Biochemist: Which surface does this nanobody cover? The target is a DUF2283 domain-containing protein from the Bacteroidota/Chlorobiota group.

Target sequence: MKFNYDKETDALYINFIDEPGVDSFEMAPDYIVDVDATGRVLGLEVLNVKKKFNFDSIIFNSLPVKDVQFVGQPI

Starting nanobody: QVQLVESGGGLVQAGGSLRLSCAASGSSLSISEAGWYRQAPGKQRELVAAITTSGTLYYADSVKGRFTLSRDNAKNTVYLQMNSLKPEDTAVYYCNVKMGLRYWGQGTQVTVSS

Structural biologist: It covers the target's loop from Asp18 to Gly21, the strand that follows, and a neighboring patch bearing Tyr13, Asp34 and Glu45. Numbering is sequential along each chain, with no antibody scheme. All structures and binding outcomes here are computed, not measured.

Biochemist: Each round alters the best design so far, the template. What comes of p.Thr52Tyr in CDR2 with p.Gly100Ser in CDR3?

Structural biologist: The pair ranks far worse. In the template, binder Thr52 hydrogen-bonds to target Asp18 and lies against Glu19 and Pro20, while binder Gly100 only grazes the target. Tyrosine may be too bulky for that loop, but the variant has no reliable pose to inspect.

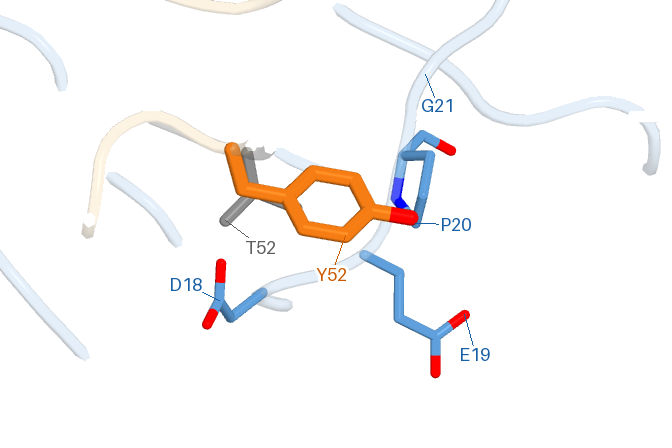
p.Thr52Tyr overlaid on the template's pose near target Asp18 to Gly21, with the old side chain gray, the new one orange and target residues blue. The close-ups each come from a single predicted structure, whose polar contacts are dashed; the text follows the consensus of the predictions, so the two can differ.

Biochemist: And p.Ala50Ile with p.Thr52His, both in CDR2?

Structural biologist: They are predicted to weaken binding greatly, again without a trustworthy pose. Binder Ala50 and Thr52 both rest on target Pro20, so larger side chains could crowd it.

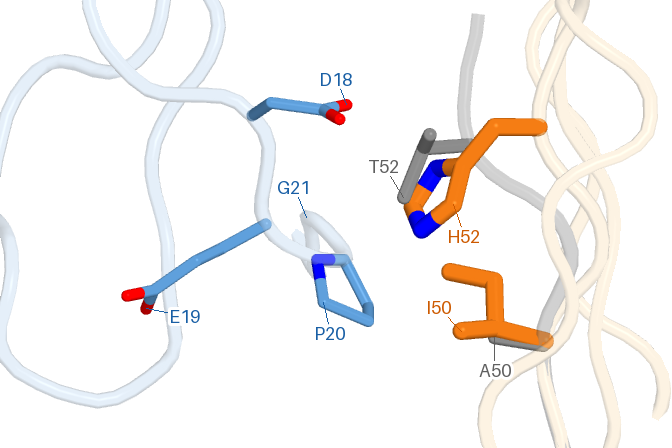
p.Ala50Ile and p.Thr52His overlaid on the template's pose beside target Asp18 to Gly21.

Biochemist: What about p.Tyr58Met, further along CDR2?

Structural biologist: It is predicted to be neutral, and the template stays. Methionine keeps tyrosine's packing against target Glu19 and Pro20 but loses its hydrogen bond to the Asp18 backbone, suggesting that bond is dispensable.

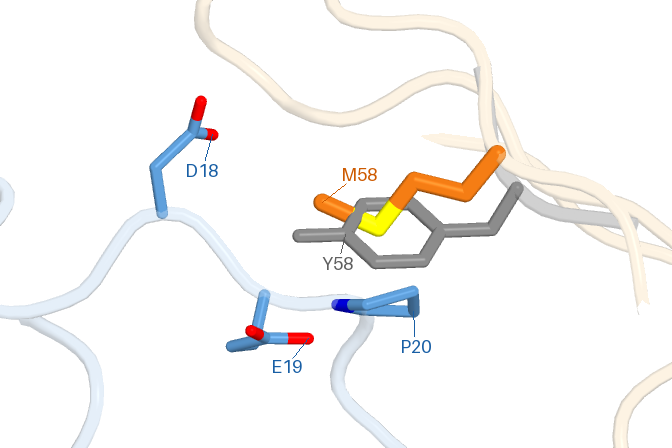
p.Tyr58Met beside target Asp18, Glu19 and Pro20.

Biochemist: Suppose p.Thr52Tyr comes with p.Arg102Tyr in CDR3?

Structural biologist: That is computed to be highly unfavorable. The template's Arg102 lies along target Gly21 to Ser24 and forms a salt bridge with Asp34, which tyrosine cannot do. With no dependable pose and Thr52 also replaced, the cause is unresolved.

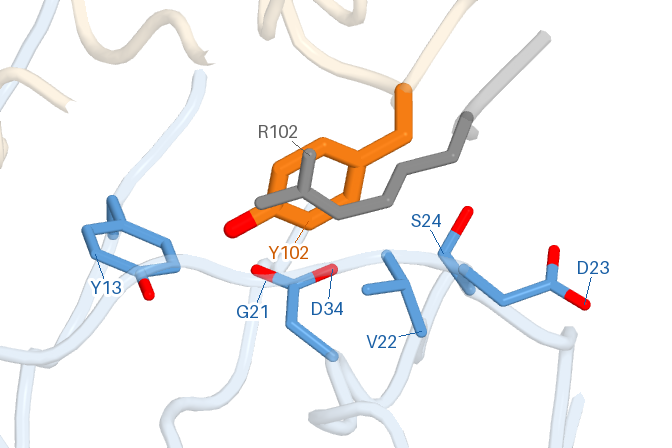
p.Arg102Tyr with target Tyr13, Gly21 to Ser24 and Asp34.

Biochemist: How does p.Tyr58Phe fare with p.Lys98Arg in CDR3?

Structural biologist: It ranks better, and both enter the template. Phenylalanine gives up the hydrogen bond but still covers target Glu19 and Pro20. Arginine, like lysine, lies against target Tyr13 and Asp34 and pairs with Glu45, and binder Thr53 gains contact with target Asn4. Arginine's broad, charged tip may suit this aromatic and acidic patch, though either change could be responsible.

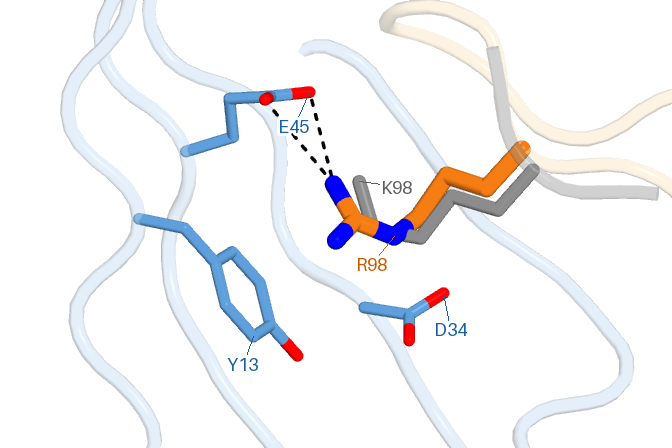
p.Lys98Arg among target Tyr13, Asp34 and Glu45.

Biochemist: What do p.Thr53Ser and p.Thr56Tyr do in CDR2?

Structural biologist: They are predicted to weaken binding. Serine, a methyl group smaller, gives up packing on target Asn4 and hardly reaches Tyr13. Tyrosine loses Thr56's hydrogen bond to target Asp18, although binder Ser54 picks one up. Either loss might matter.

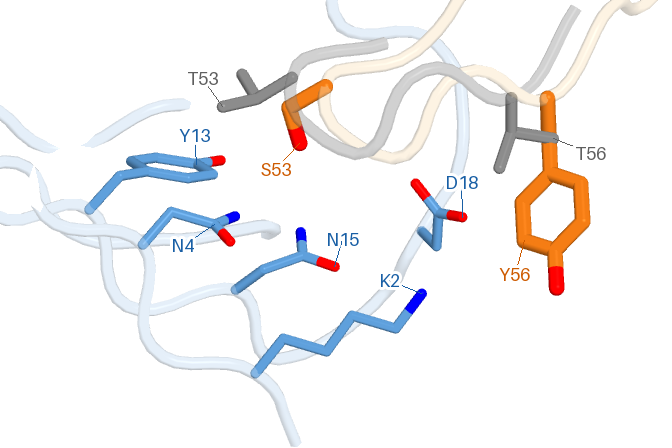
p.Thr53Ser and p.Thr56Tyr near target Asn4, Tyr13 and Asp18.

Biochemist: And p.Thr52Ala with p.Arg98Glu?

Structural biologist: The prediction is strongly deleterious, with no credible pose. Alanine cannot make threonine's hydrogen bond to target Asp18, and glutamate would face target Asp34 and Glu45 with the same charge as theirs.

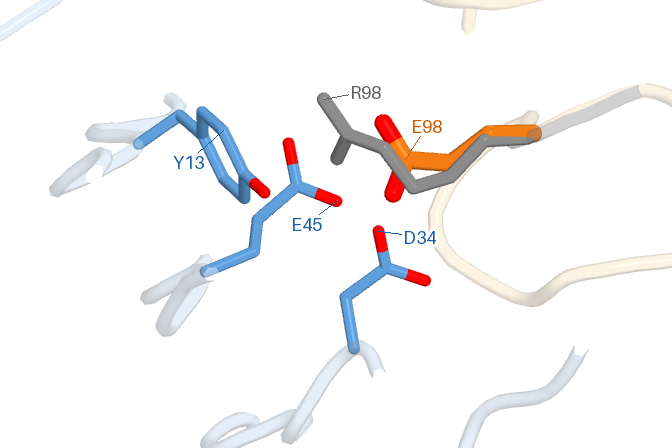
p.Arg98Glu overlaid on the template's pose near target Tyr13, Asp34 and Glu45.

Biochemist: How about p.Thr52Glu with p.Arg98Ala?

Structural biologist: This also ranks far worse, and its pose is uncertain. Glutamate would bring negative charge beside target Asp18 and Glu19, while alanine removes the salt bridge to Glu45. Every Thr52 replacement has had a companion change, so its importance remains an inference.

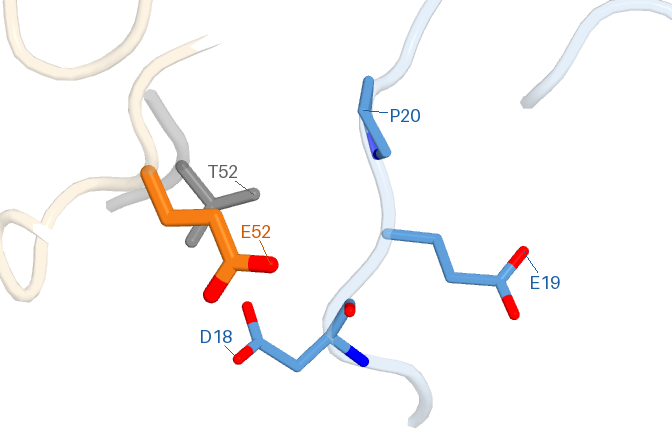
p.Thr52Glu overlaid on the template's pose by target Asp18, Glu19 and Pro20.

Biochemist: What follows from p.Glu33Asn in CDR1 and p.Leu57Ile in CDR2?

Structural biologist: Together they are computed to be unfavorable. Asparagine removes a like charge near target Asp34, but also loses Glu33's hydrogen bond to the target's Gly21 backbone. Binder position 57 makes no lasting contact either way. Binder Thr52 comes off target Pro20, so a shift in CDR2 may contribute.

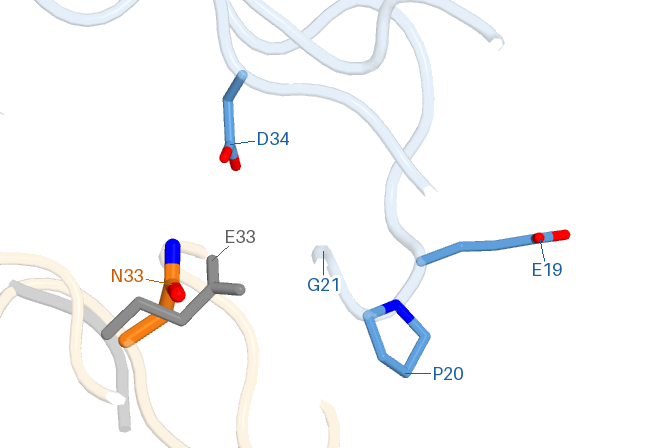
p.Glu33Asn near target Glu19 to Gly21 and Asp34.

Biochemist: What about p.Gly100Gln alone?

Structural biologist: It is predicted to strengthen binding and joins the template. Glycine only brushed target Ile32 and Glu45, whereas glutamine packs against target Glu45 and Leu47, plausibly filling unused space with a long, polar side chain. Binder Ser54 also gains a hydrogen bond to target Lys2, though a few contacts go, including binder Glu33's bond to target Gly21.

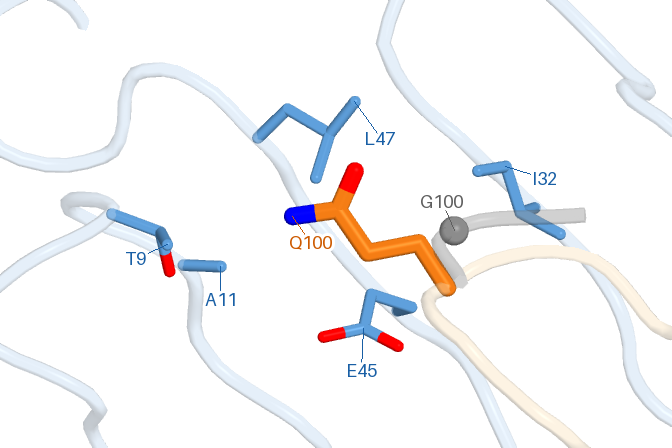
p.Gly100Gln near target Ile32, Glu45 and Leu47.

Biochemist: And p.Thr53Ser with p.Leu101Arg in CDR3?

Structural biologist: The pair is predicted to be beneficial, so both are carried forward. Arginine keeps leucine's contact with target Ile32 and adds a salt bridge to Glu26, while serine loosens the contact with target Tyr13. The new charge pair is the likelier cause, but it is not tested alone.

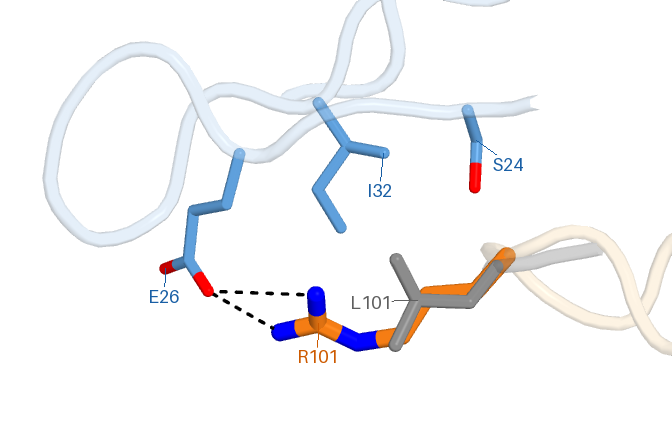
p.Leu101Arg with target Ser24, Glu26 and Ile32.

Biochemist: What does p.Asn96Leu do in CDR3?

Structural biologist: It ranks far worse. Asparagine hydrogen-bonds to the backbone of target Val22, whereas leucine can only lean on that residue, probably leaving a polar backbone group without a partner. Binder Arg101 and Arg102 also lose packing on target Ile32 and Ser24, respectively.

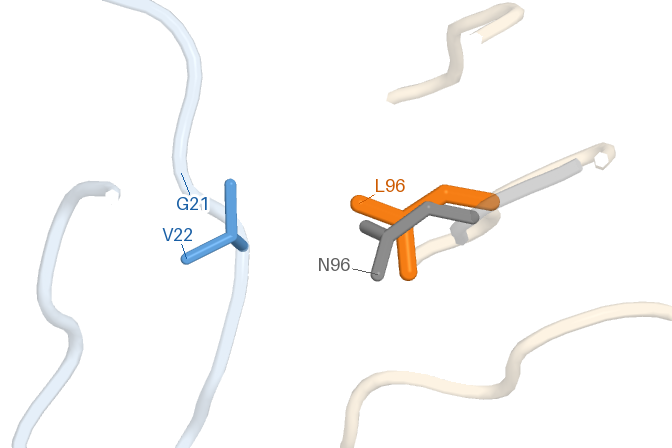
p.Asn96Leu beside target Gly21 and Val22.

Biochemist: And p.Thr56Asn?

Structural biologist: The ranking is essentially unchanged, and the template keeps threonine. Asparagine preserves the hydrogen bond to target Asp18, so either small polar donor seems to serve.

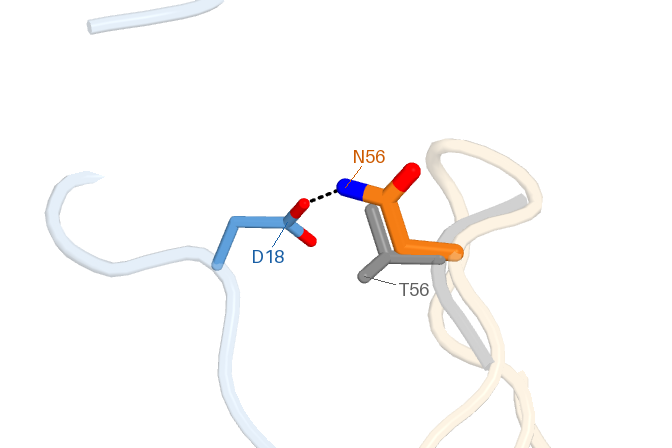
p.Thr56Asn beside target Asp18.

Biochemist: What if p.Thr56Asn is combined with p.Arg102Tyr?

Structural biologist: Predicted binding weakens sharply. Since p.Thr56Asn alone is neutral, this points to binder position 102. Tyrosine retains the hydrogen bonds to the target's Gly21 and Ser24 backbone, but loses packing on Ser24 and the salt bridge to Asp34. Binder Arg98 now pairs with that aspartate, apparently without compensating.

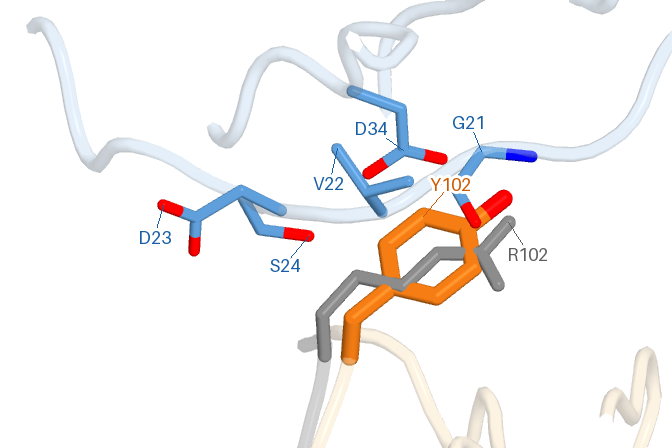
p.Arg102Tyr along target Gly21 to Ser24 and Asp34.

Biochemist: How does p.Ser54Asn in CDR2 do with p.Arg98Phe?

Structural biologist: It is computed to be unfavorable. Asparagine trades serine's hydrogen bond to target Lys2 for bonds to Asn15 and Asp18. Phenylalanine still lies against target Tyr13 and Asp34 but only packs on Glu45, with no salt bridge. An uncharged ring probably suits those acids poorly, though the changes are not separated.

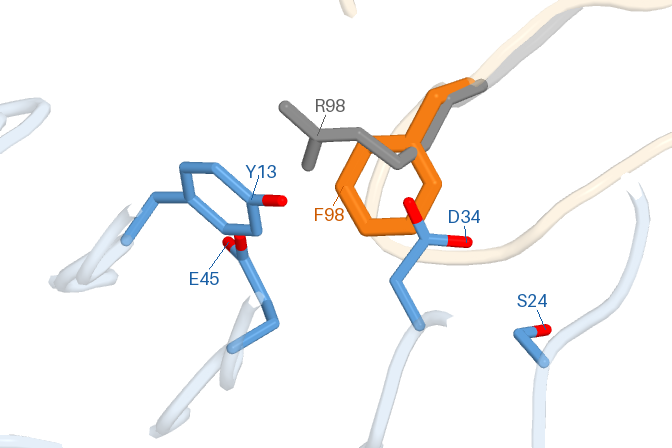
p.Arg98Phe among target Tyr13, Asp34 and Glu45.

Biochemist: What about the reversions p.Gln100Gly and p.Arg101Leu?

Structural biologist: They rank far worse. Glycine gives up the packing on target Glu45 and Leu47. Leucine touches target Ser24 and Ile32 but cannot pair with Glu26. Binder Ser53 is still present, so it does not sustain the earlier gains by itself.

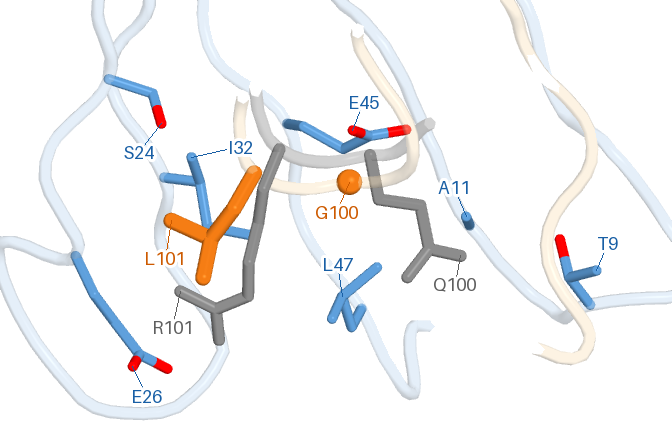
p.Gln100Gly and p.Arg101Leu near target Glu26, Ile32, Glu45 and Leu47.

Biochemist: And p.Arg98Lys with p.Gln100Gly?

Structural biologist: These are predicted to be strongly deleterious. Lysine keeps arginine's contacts, including the salt bridge to target Glu45, so the evident loss is glutamine's packing on target Glu45 and Leu47. A subtler cost from lysine remains possible.

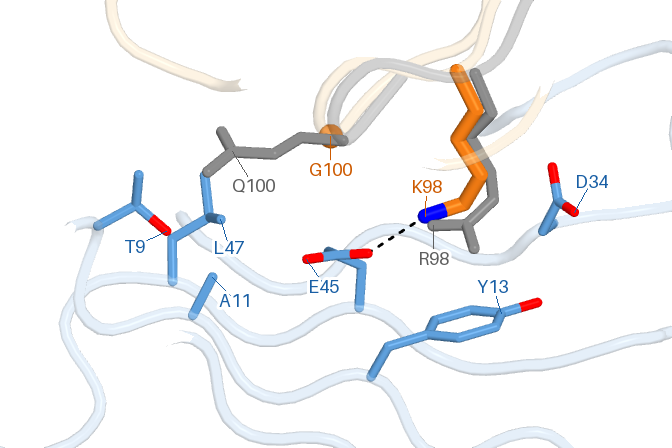
p.Arg98Lys and p.Gln100Gly near target Tyr13, Asp34, Glu45 and Leu47.

Biochemist: What comes of p.Ser54Asn with p.Arg102Leu?

Structural biologist: A large weakening of binding is predicted. Asparagine again bonds to target Asn15 and Asp18. Leucine keeps the backbone hydrogen bond to target Ser24, but loses arginine's bond to Gly21 and its salt bridge to Asp34. Binder Arg101 also parts from target Glu26. This fits a need for arginine at 102, although Asn54 may contribute.

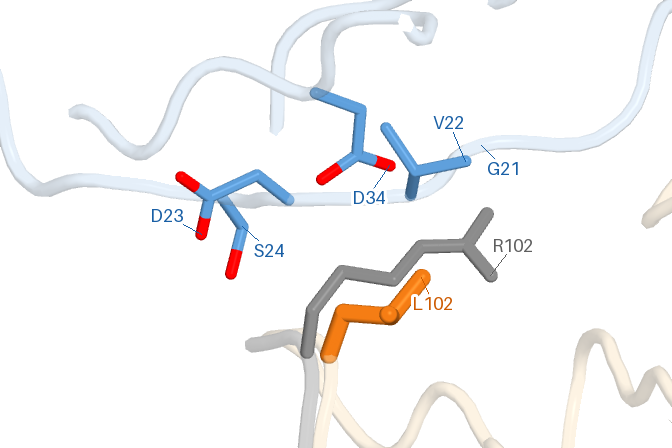
p.Arg102Leu along target Gly21 to Ser24 and Asp34.

Biochemist: And p.Ile31Glu in CDR1 with p.Gln100Leu?

Structural biologist: The combination is computed to be very unfavorable. Binder position 31 has no persistent contact before or after. Leucine touches target Thr9 instead of Glu45 and Leu47, while binder Asn96 and Arg101 lose their links to target Val22 and Glu26. CDR3 may be reseated, though added negative charge near an acidic surface could also matter.

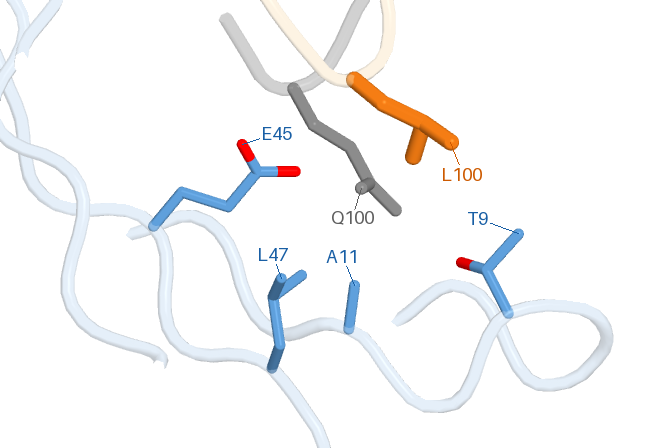
p.Gln100Leu near target Thr9, Glu45 and Leu47.

Biochemist: Which design is best overall?

Structural biologist: The template carrying p.Thr53Ser, p.Tyr58Phe, p.Lys98Arg, p.Gly100Gln and p.Leu101Arg. It ranks far better than the start, and its interface is predicted with confidence.

Its sequence: QVQLVESGGGLVQAGGSLRLSCAASGSSLSISEAGWYRQAPGKQRELVAAITSSGTLFYADSVKGRFTLSRDNAKNTVYLQMNSLKPEDTAVYYCNVRMQRRYWGQGTQVTVSS

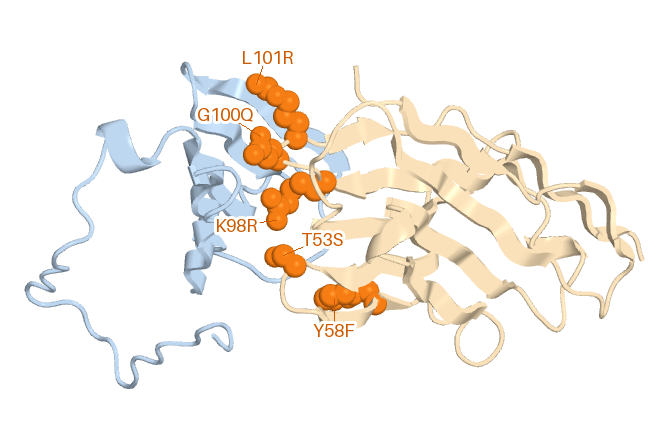
The final complex, with the target pale blue, the binder pale orange and side chains that differ from the start as orange spheres.

Biochemist: So what does this target want from a binder?

Structural biologist: The predictions favor a positively charged CDR3, with arginines at 98, 101 and 102 meeting target Glu45, Glu26 and Asp34, respectively. They favor glutamine at binder position 100 against target Glu45 and Leu47, the one gain shown by a single change. Binder Asn96 bonds to the exposed backbone at target Gly21 and Val22, together with framework Tyr37 and Trp104, which are never varied.

Around the target's Asp18 to Pro20 loop, they favor small hydrogen-bond donors at binder positions 52 and 56, and a side chain at 58 that packs well and needs no hydroxyl. They disfavor leucine at 96 and losing the charge at 102. Less certainly, because these come in pairs, they disfavor replacing Thr52, adding bulk at 50 or 56, and putting neutral or acidic residues at 98.